# Mutating a nanobody against a bacterial PadR-family protein

The target is a bacterial transcription regulator PadR N-terminal domain-containing protein.

Target sequence: MKETRIGEFEEVILIITGILGEQAYAYRIAEEFEAQTGRAVSIGATHSTLTRLEDKGFLDSKMGKATAERGGRRKRIYTITASGKRVLQNSLDFKMSLWKQYPKLVVR

Starting nanobody, numbered sequentially along the chain: QVQLQESGGGLVQAGGSLRLSCAASGSISLILFMGWYRQAPGKEREFVAAINILGRTGYRDSVKGRFTISRDNAKNTVYLQMNSLKPEDTAVYYCAALVYSGGGFRPYWGQGTQVTVSS

Folding the sequences together gives this model.
């Protein structure tokens, strides 16, 4: 049986990457992560996580175009793969299945 | 901190329709899914419908085909369109959300809105 698990931080990074679409480069992902979660994350930790997700086949990346207006620096753009969408959906479905039972836990 | 505010409840005749809204506001947060639960007097709170951040939906069997959940991502708002209402749908309807905040996943609940379906 193939184990295709992702960690909590990996899951959130994968979600943020999907939300950002064509703007999903490491700095922007880290910025959006903080904006969406209230938790600061370093560029280094973000890049390490993106690399792990790419190694697992959940992201692809390619170099984006340089823009003269922003100093000509090229950015690596990440996109979520079919496998990445599937693993994310499975994780959210599992959380929802547990969530459906949650009211029973608060009513004793 | 996330606040959930329901609206759209009320009194309606059997066979009628209502649309509930739930707006999420407050502090910075990533909302993984939002949904609706309901509780009739003397009964346990029960799941009704939910929609996750990817647009996938789930329904309680007894409302499938009659209720439709949808989401406006730009407004962090979820809607529950309730058609062909029956007296047994009478309950307080609670909005709920699962949020990633402060390094973890946390549940949030609204105050509830009364839906009363008369025969």
């Amino acid at each position: 049986m193939k184990e295709t698990r992702i960690g909590e931080f990996e899951e959130v990074i994968l979600i943020i990457t999907g939300i950002l679409g064509e703007q999903a480069y490491a700095y922007r992902i880290a910025e959006e992560f903080e904006a969406q979660t209230g938790r600061a994350v370093s560029i280094g930790a973000t890049h390490s996580t993106l690399t792990r997700l790419e190694d697992k086949g959940f992201l692809d990346s390619k170099m984006g175009k340089a823009t003269a207006e922003r100093g000509g620096r090229r950015k690596r753009i990440y996109t979520i793969t079919a496998s990445g969408k599937r693993v994310l959906q499975n994780s959210l479905d599992f959380k929802m299945s547990l969530w459906k039972q949650y009211p029973k836990l608060v009513v004793r | 901190q996330v606040q959930l505010q329901e609206s759209g409840g009320g009194l309606v005749q059997a066979g009628g329709s209502l649309r509930l809204s739930c707006a999420a506001s407050g502090s910075i947060s990533l909302i993984l899914f939002m949904g609706w639960y309901r509780q009739a007097p003397g009964k346990e709170r029960e799941f009704v419908a939910a929609i996750n951040i990817l647009g996938r939906t789930g329904y309680r069997d007894s409302v499938k085909g009659r209720f439709t959940i949808s989401r406006d991502n730009a407004k962090n708002t979820v809607y529950l369109q309730m058609n062909s209402l029956k007296p047994e749908d009478t309950a307080v309807y609670y909005c709920a959300a699962l949020v990633y905040s402060g390094g973890g996943f946390r549940p949030y609940w609204g105050q509830g809105t009364q839906v009363t379906v008369s025969s």

All structures and binding outcomes here are computed predictions, not measurements.

## Round 1: serine 29 to phenylalanine, phenylalanine 105 to tyrosine

What happens to binding in this nanobody variant?

Prediction: It likely stays put.

In CDR3, Tyr105 keeps the ring's contacts with target Glu8 and Lys95 and adds a hydrogen bond to Glu11. In CDR1, Phe29 rests against target Gln36 but lacks serine's backbone hydrogen bond. Binder Tyr37 and Tyr100 also lose hydrogen bonds, so gains and losses may cancel. The starting design remains the reference, the best so far.

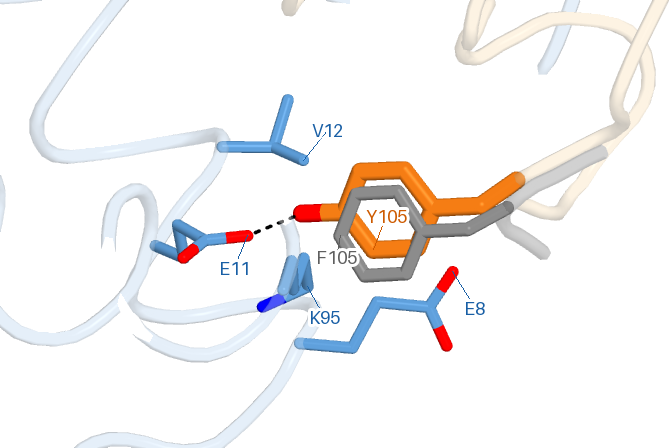
Phenylalanine 105 to tyrosine, with the old side chain gray, the new one orange, and target Glu8, Glu11 and Lys95 blue. Here and below, any dashes link polar atoms that lie close in one sampled model; only those that persist from model to model count as bonds in the text.

## Round 2: serine 29 to glutamate, leucine 30 to phenylalanine

Do these mutations hurt binding?

Prediction: Yes, they hurt it badly.

In the reference, both CDR1 residues form backbone hydrogen bonds with target Gln36, and Leu30 lies against target Ile15. The variant cannot be placed reliably, so its contacts offer no explanation.

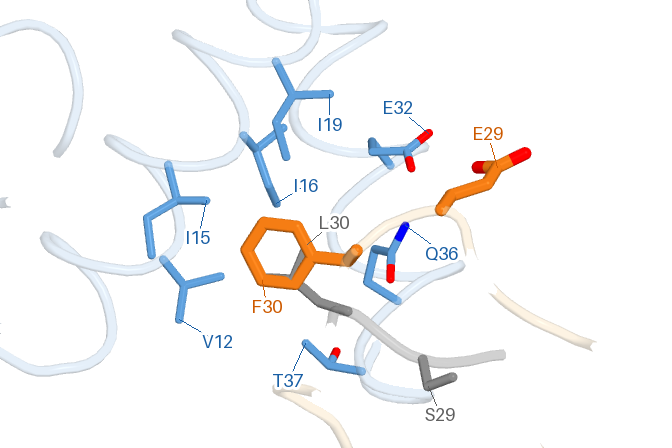
Serine 29 to glutamate and leucine 30 to phenylalanine, near target Ile15 and Gln36.

## Round 3: alanine 97 to proline, glycine 104 to isoleucine

Which word fits this variant's binding: stronger or weaker?

Prediction: Weaker.

Neither CDR3 position makes much contact, before or after. Yet binder Tyr100 lets go of target Glu8, and binder Trp109 of target Tyr102. Adding proline and removing glycine both restrict the backbone, which may distort the loop.

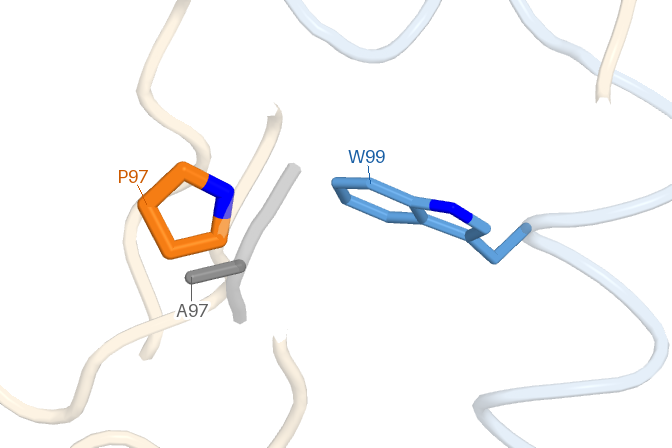
Alanine 97 to proline, near target Trp99.

## Round 4: alanine 96 to isoleucine, tyrosine 100 to tryptophan, phenylalanine 105 to isoleucine

Could these mutations cost the binder some of its grip?

Prediction: Yes, the grip loosens sharply.

The reference's Tyr100 hydrogen-bonds to target Glu8 and Arg39 and nestles against Val12, Phe33 and Thr37. Its Ala96 meets target Trp99, and its Phe105 target Glu8 and Lys95. Extra bulk at 96 or 100 may not fit, but no dependable complex emerges to confirm this.

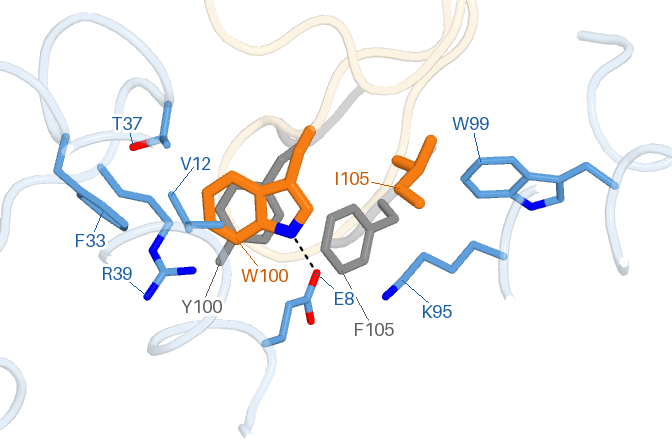
Tyrosine 100 to tryptophan and phenylalanine 105 to isoleucine, near target Glu8, Arg39 and Lys95.

## Round 5: serine 29 to glycine, glycine 102 to arginine, phenylalanine 105 to tyrosine

Is binding impaired by these mutations?

Prediction: Not at all; it's enhanced.

Where glycine only grazed the target, Arg102 hydrogen-bonds to the backbone of target Thr37 and Gly38. Tyr105 again reaches target Glu11. These gains apparently outweigh losing position 29's backbone bond and binder Arg56's salt bridge to target Asp93. No mutation can be credited alone, and all three enter the new reference.

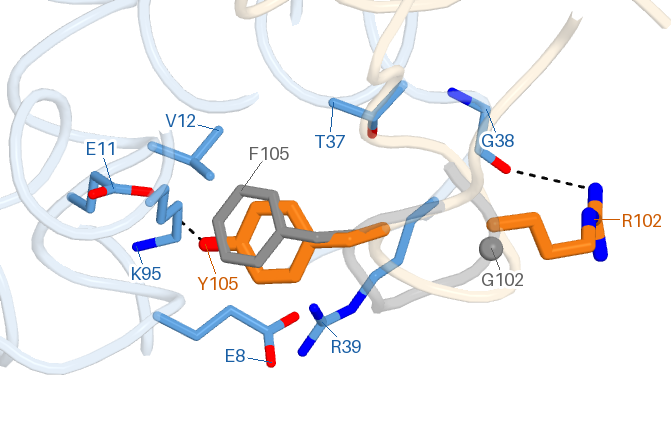
Glycine 102 to arginine and phenylalanine 105 to tyrosine, near target Glu11, Thr37 and Gly38.

## Round 6: leucine 30 to glutamine, tyrosine 100 to asparagine, serine 101 to glutamine

What happens to binding with these substitutions?

Prediction: It likely goes far down.

Ser101 makes little contact in the reference, but Leu30 holds target Gln36, and Tyr100 covers target Val12 and Thr37. Asparagine is probably too small to replace that ring, though the variant's placement is too uncertain to tell.

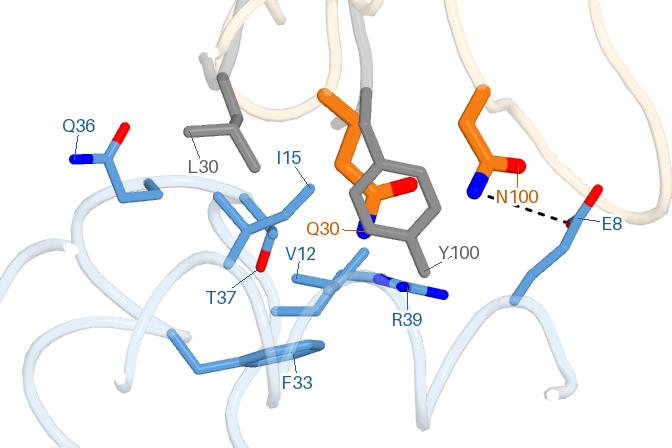
Leucine 30 to glutamine and tyrosine 100 to asparagine, near target Val12, Gln36 and Thr37.

## Round 7: phenylalanine 33 to tryptophan, alanine 50 to methionine, glycine 58 to tyrosine

Do these larger side chains hurt binding?

Prediction: Yes, they hurt it.

Trp33 trades target Lys95 for Trp99, Met50 keeps alanine's contact with target Met96, and Tyr58 adds a hydrogen bond to target Asp93. However, binder Tyr37, Ile53 and Trp109 lose packing. With every new side chain against target Met96, crowding is a plausible cause.

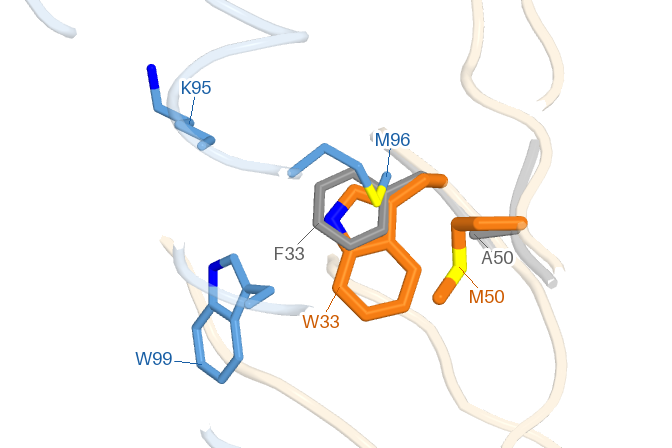
Phenylalanine 33 to tryptophan and alanine 50 to methionine, near target Met96 and Trp99.

## Round 8: leucine 54 to histidine, tyrosine 100 to isoleucine

Is this variant's binding stronger or weaker?

Prediction: Much weaker.

The reference's Leu54, in CDR2, lies on target Leu88, Gln89 and Leu92, a largely nonpolar patch that may suit histidine less. Isoleucine at 100 lacks tyrosine's ring and hydroxyl. Either could matter, and no trustworthy structure emerges to separate them.

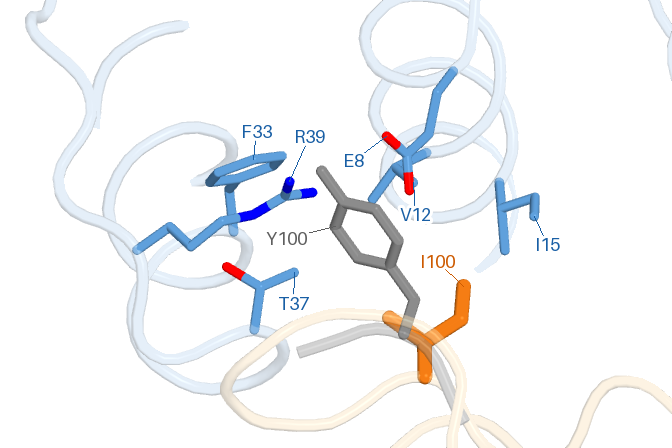
Tyrosine 100 to isoleucine, near target Glu8, Val12 and Arg39.

## Round 9: asparagine 52 to serine, proline 107 to aspartate

Could this pair loosen the binder's grip?

Prediction: No, the grip stays about as before.

Ser52, like asparagine, only skims the target. Asp107 gives up proline's packing against target Trp99, while binder Arg56 regains its salt bridge to target Asp93, perhaps compensating. The reference is unchanged.

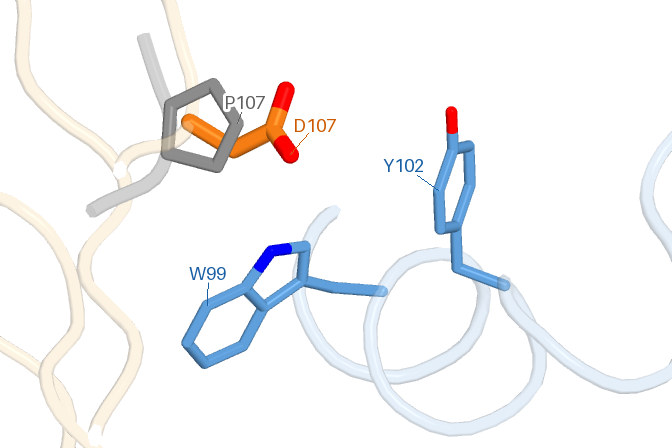
Proline 107 to aspartate, near target Trp99 and Tyr102.

## Round 10: asparagine 52 to glutamine, serine 101 to glycine

Is binding impaired by this pair?

Prediction: No, it's enhanced.

One carbon longer than asparagine, Gln52 hydrogen-bonds to target Gln89 and Asp93 and lies against Leu92 and Met96. Its extra reach probably helps. Gly101 stays peripheral but may contribute too, as neighboring Tyr100 now leans on target Arg39. Binder Arg56 also recovers its salt bridge. This variant becomes the reference.

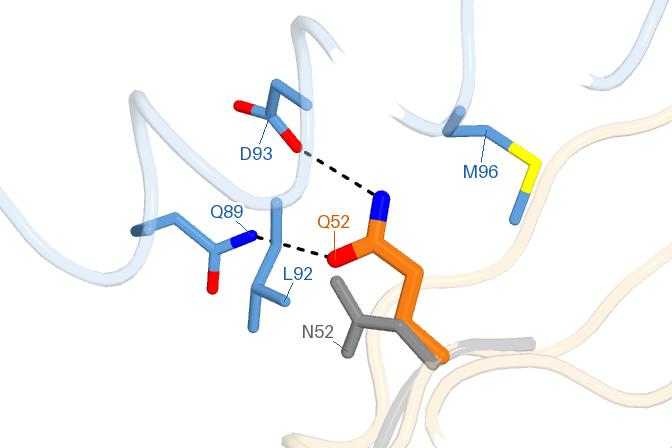
Asparagine 52 to glutamine, near target Gln89, Leu92, Asp93 and Met96.

## Round 11: leucine 32 to valine, arginine 102 to tyrosine, tyrosine 105 to arginine

What happens to binding in this triple mutant?

Prediction: It likely drops steeply.

Binder Tyr102 touches target Arg39 but forfeits arginine's hydrogen bonds to Thr37 and Gly38. Arg105 loses tyrosine's packing and its bond to target Glu11. Position 32 makes little contact either way, so the CDR3 losses seem the likelier cause.

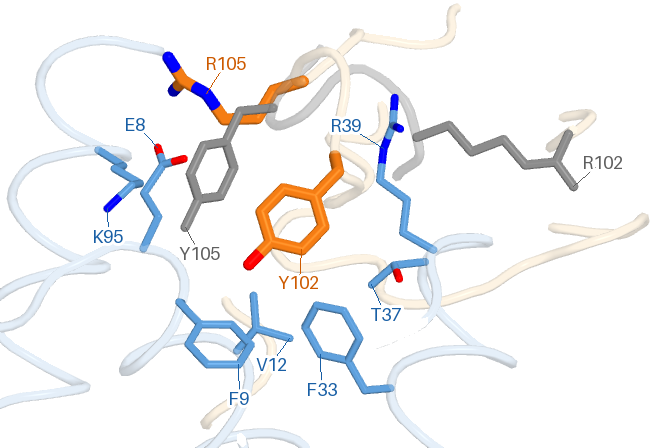
Arginine 102 to tyrosine and tyrosine 105 to arginine, near target Glu8, Arg39 and Lys95.

## Round 12: leucine 30 to serine, arginine 56 to tyrosine

Does this pair hurt binding?

Prediction: Yes, severely.

Ser30 loses leucine's contact with target Ile15 and the backbone bond to Gln36. Tyr56 still touches target Gln89 but, being uncharged, cannot form a salt bridge with Asp93. Both losses may contribute.

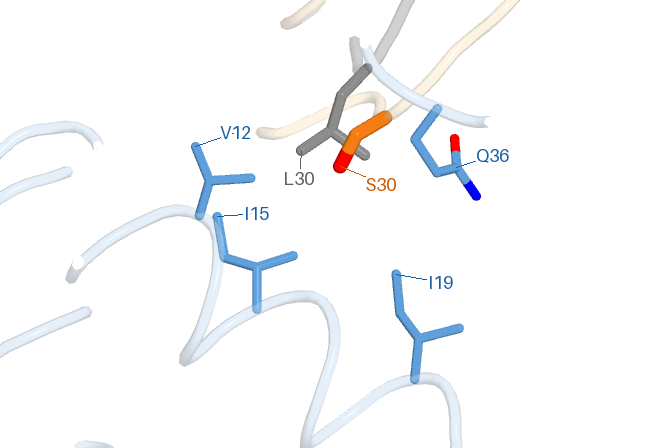
Leucine 30 to serine, near target Ile15 and Gln36.

## Round 13: phenylalanine 33 to leucine, proline 107 to asparagine

Which describes binding here: stronger or weaker?

Prediction: Stronger.

Leu33 keeps target Lys95 and Trp99 but releases Leu92 and Met96. Binder Leu32 and Ile53 now reach target Leu92, perhaps because the smaller side chain leaves room. Asn107 exchanges proline's contact with target Tyr102 for a hydrogen bond to Trp99 and packing against Val106. Both mutations join the reference.

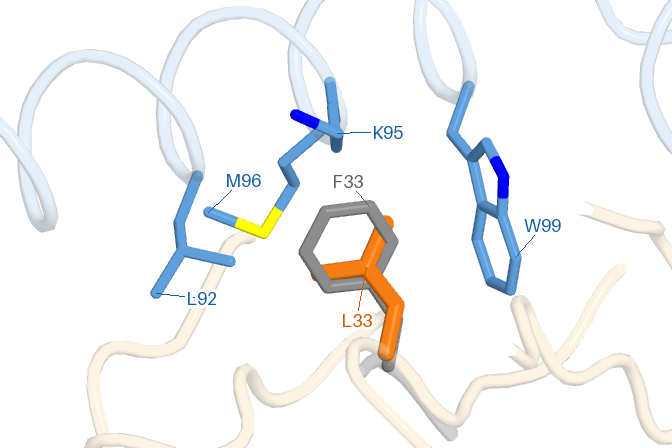
Phenylalanine 33 to leucine, near target Leu92, Lys95, Met96 and Trp99.

## Round 14: leucine 30 to phenylalanine, leucine 32 to tyrosine

Could these aromatic rings cost the binder some grip?

Prediction: Yes, the grip loosens.

Both keep the leucines' contacts. Phe30 adds target Val12 and Ile16, and Tyr32 hydrogen-bonds to target Glu11, while binder Ala50 slips off target Met96. These changes do not readily explain the decline: more contact need not mean a better design.

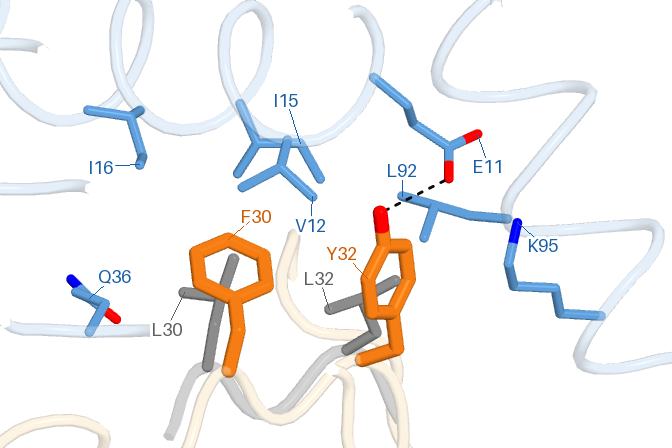
Leucine 30 to phenylalanine and leucine 32 to tyrosine, near target Glu11, Val12 and Ile15.

## Round 15: leucine 33 to valine, alanine 50 to leucine, glycine 104 to glutamine

Is binding impaired by this combination?

Prediction: Yes, it's impaired.

The binder shifts on the target. Val33 meets target Leu92 and Met96 instead of Lys95 and Trp99, and Leu50 loses alanine's contacts with target Met96 and Trp99. Position 104 stays marginal. As in round 7, a larger residue at 50 may not fit.

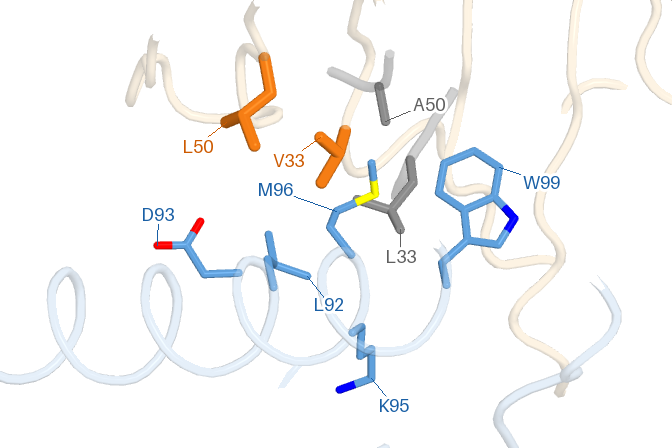
Leucine 33 to valine and alanine 50 to leucine, near target Leu92, Met96 and Trp99.

## Round 16: leucine 33 to valine, leucine 98 to tyrosine

What happens to binding in this double mutant?

Prediction: It likely falls a long way.

Val33 again gives up target Lys95 and picks up Met96, while Tyr98 keeps target Lys95 but loses Trp99. Binder Leu32 and Ile53 also leave target Leu92, suggesting a poorer fit along this helix.

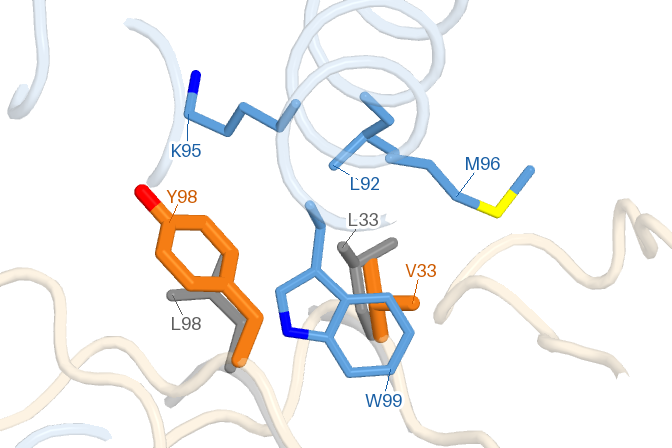
Leucine 33 to valine and leucine 98 to tyrosine, near target Lys95 and Trp99.

## What this target wants from a binder

The best design comes from round 13 and is predicted to bind far better than the start. Its new residues are Gly29, Leu33, Gln52, Gly101, Arg102, Tyr105 and Asn107.

Final sequence: QVQLQESGGGLVQAGGSLRLSCAASGSIGLILLMGWYRQAPGKEREFVAAIQILGRTGYRDSVKGRFTISRDNAKNTVYLQMNSLKPEDTAVYYCAALVYGRGGYRNYWGQGTQVTVSS

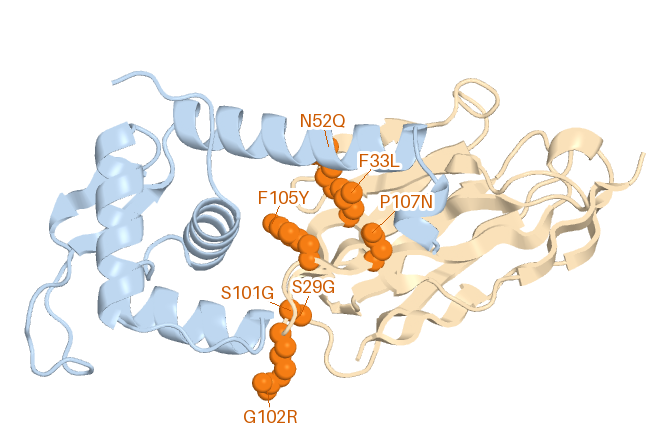
The final complex, with the target pale blue, the binder pale orange, and side chains that differ from the start as orange spheres.

Since every round combines mutations, preferences at single positions are inferences. Along the target's helical stretch from Leu88 to Trp99, the predictions favor moderate nonpolar side chains: leucine at binder positions 32, 33, 54 and 98, with small alanines at 50 and 96. Binder framework residues Tyr37 and Phe47 help enclose target Trp99, and Leu30 covers target Ile15.

The predictions also favor polar groups that reach a partner. Binder Gln52 and Arg56 engage target Asp93, Arg102 the target backbone at Thr37 and Gly38, Tyr105 target Glu11, and Asn107 target Trp99. Binder Tyr100 looks especially worth keeping, as no variant lacking it yields a reliable complex.

The predictions disfavor combinations that enlarge Ala50, replace Leu30, put tryptophan or valine at 33, add rings at 32 or 98, or restrict the CDR3 backbone at 97 and 104.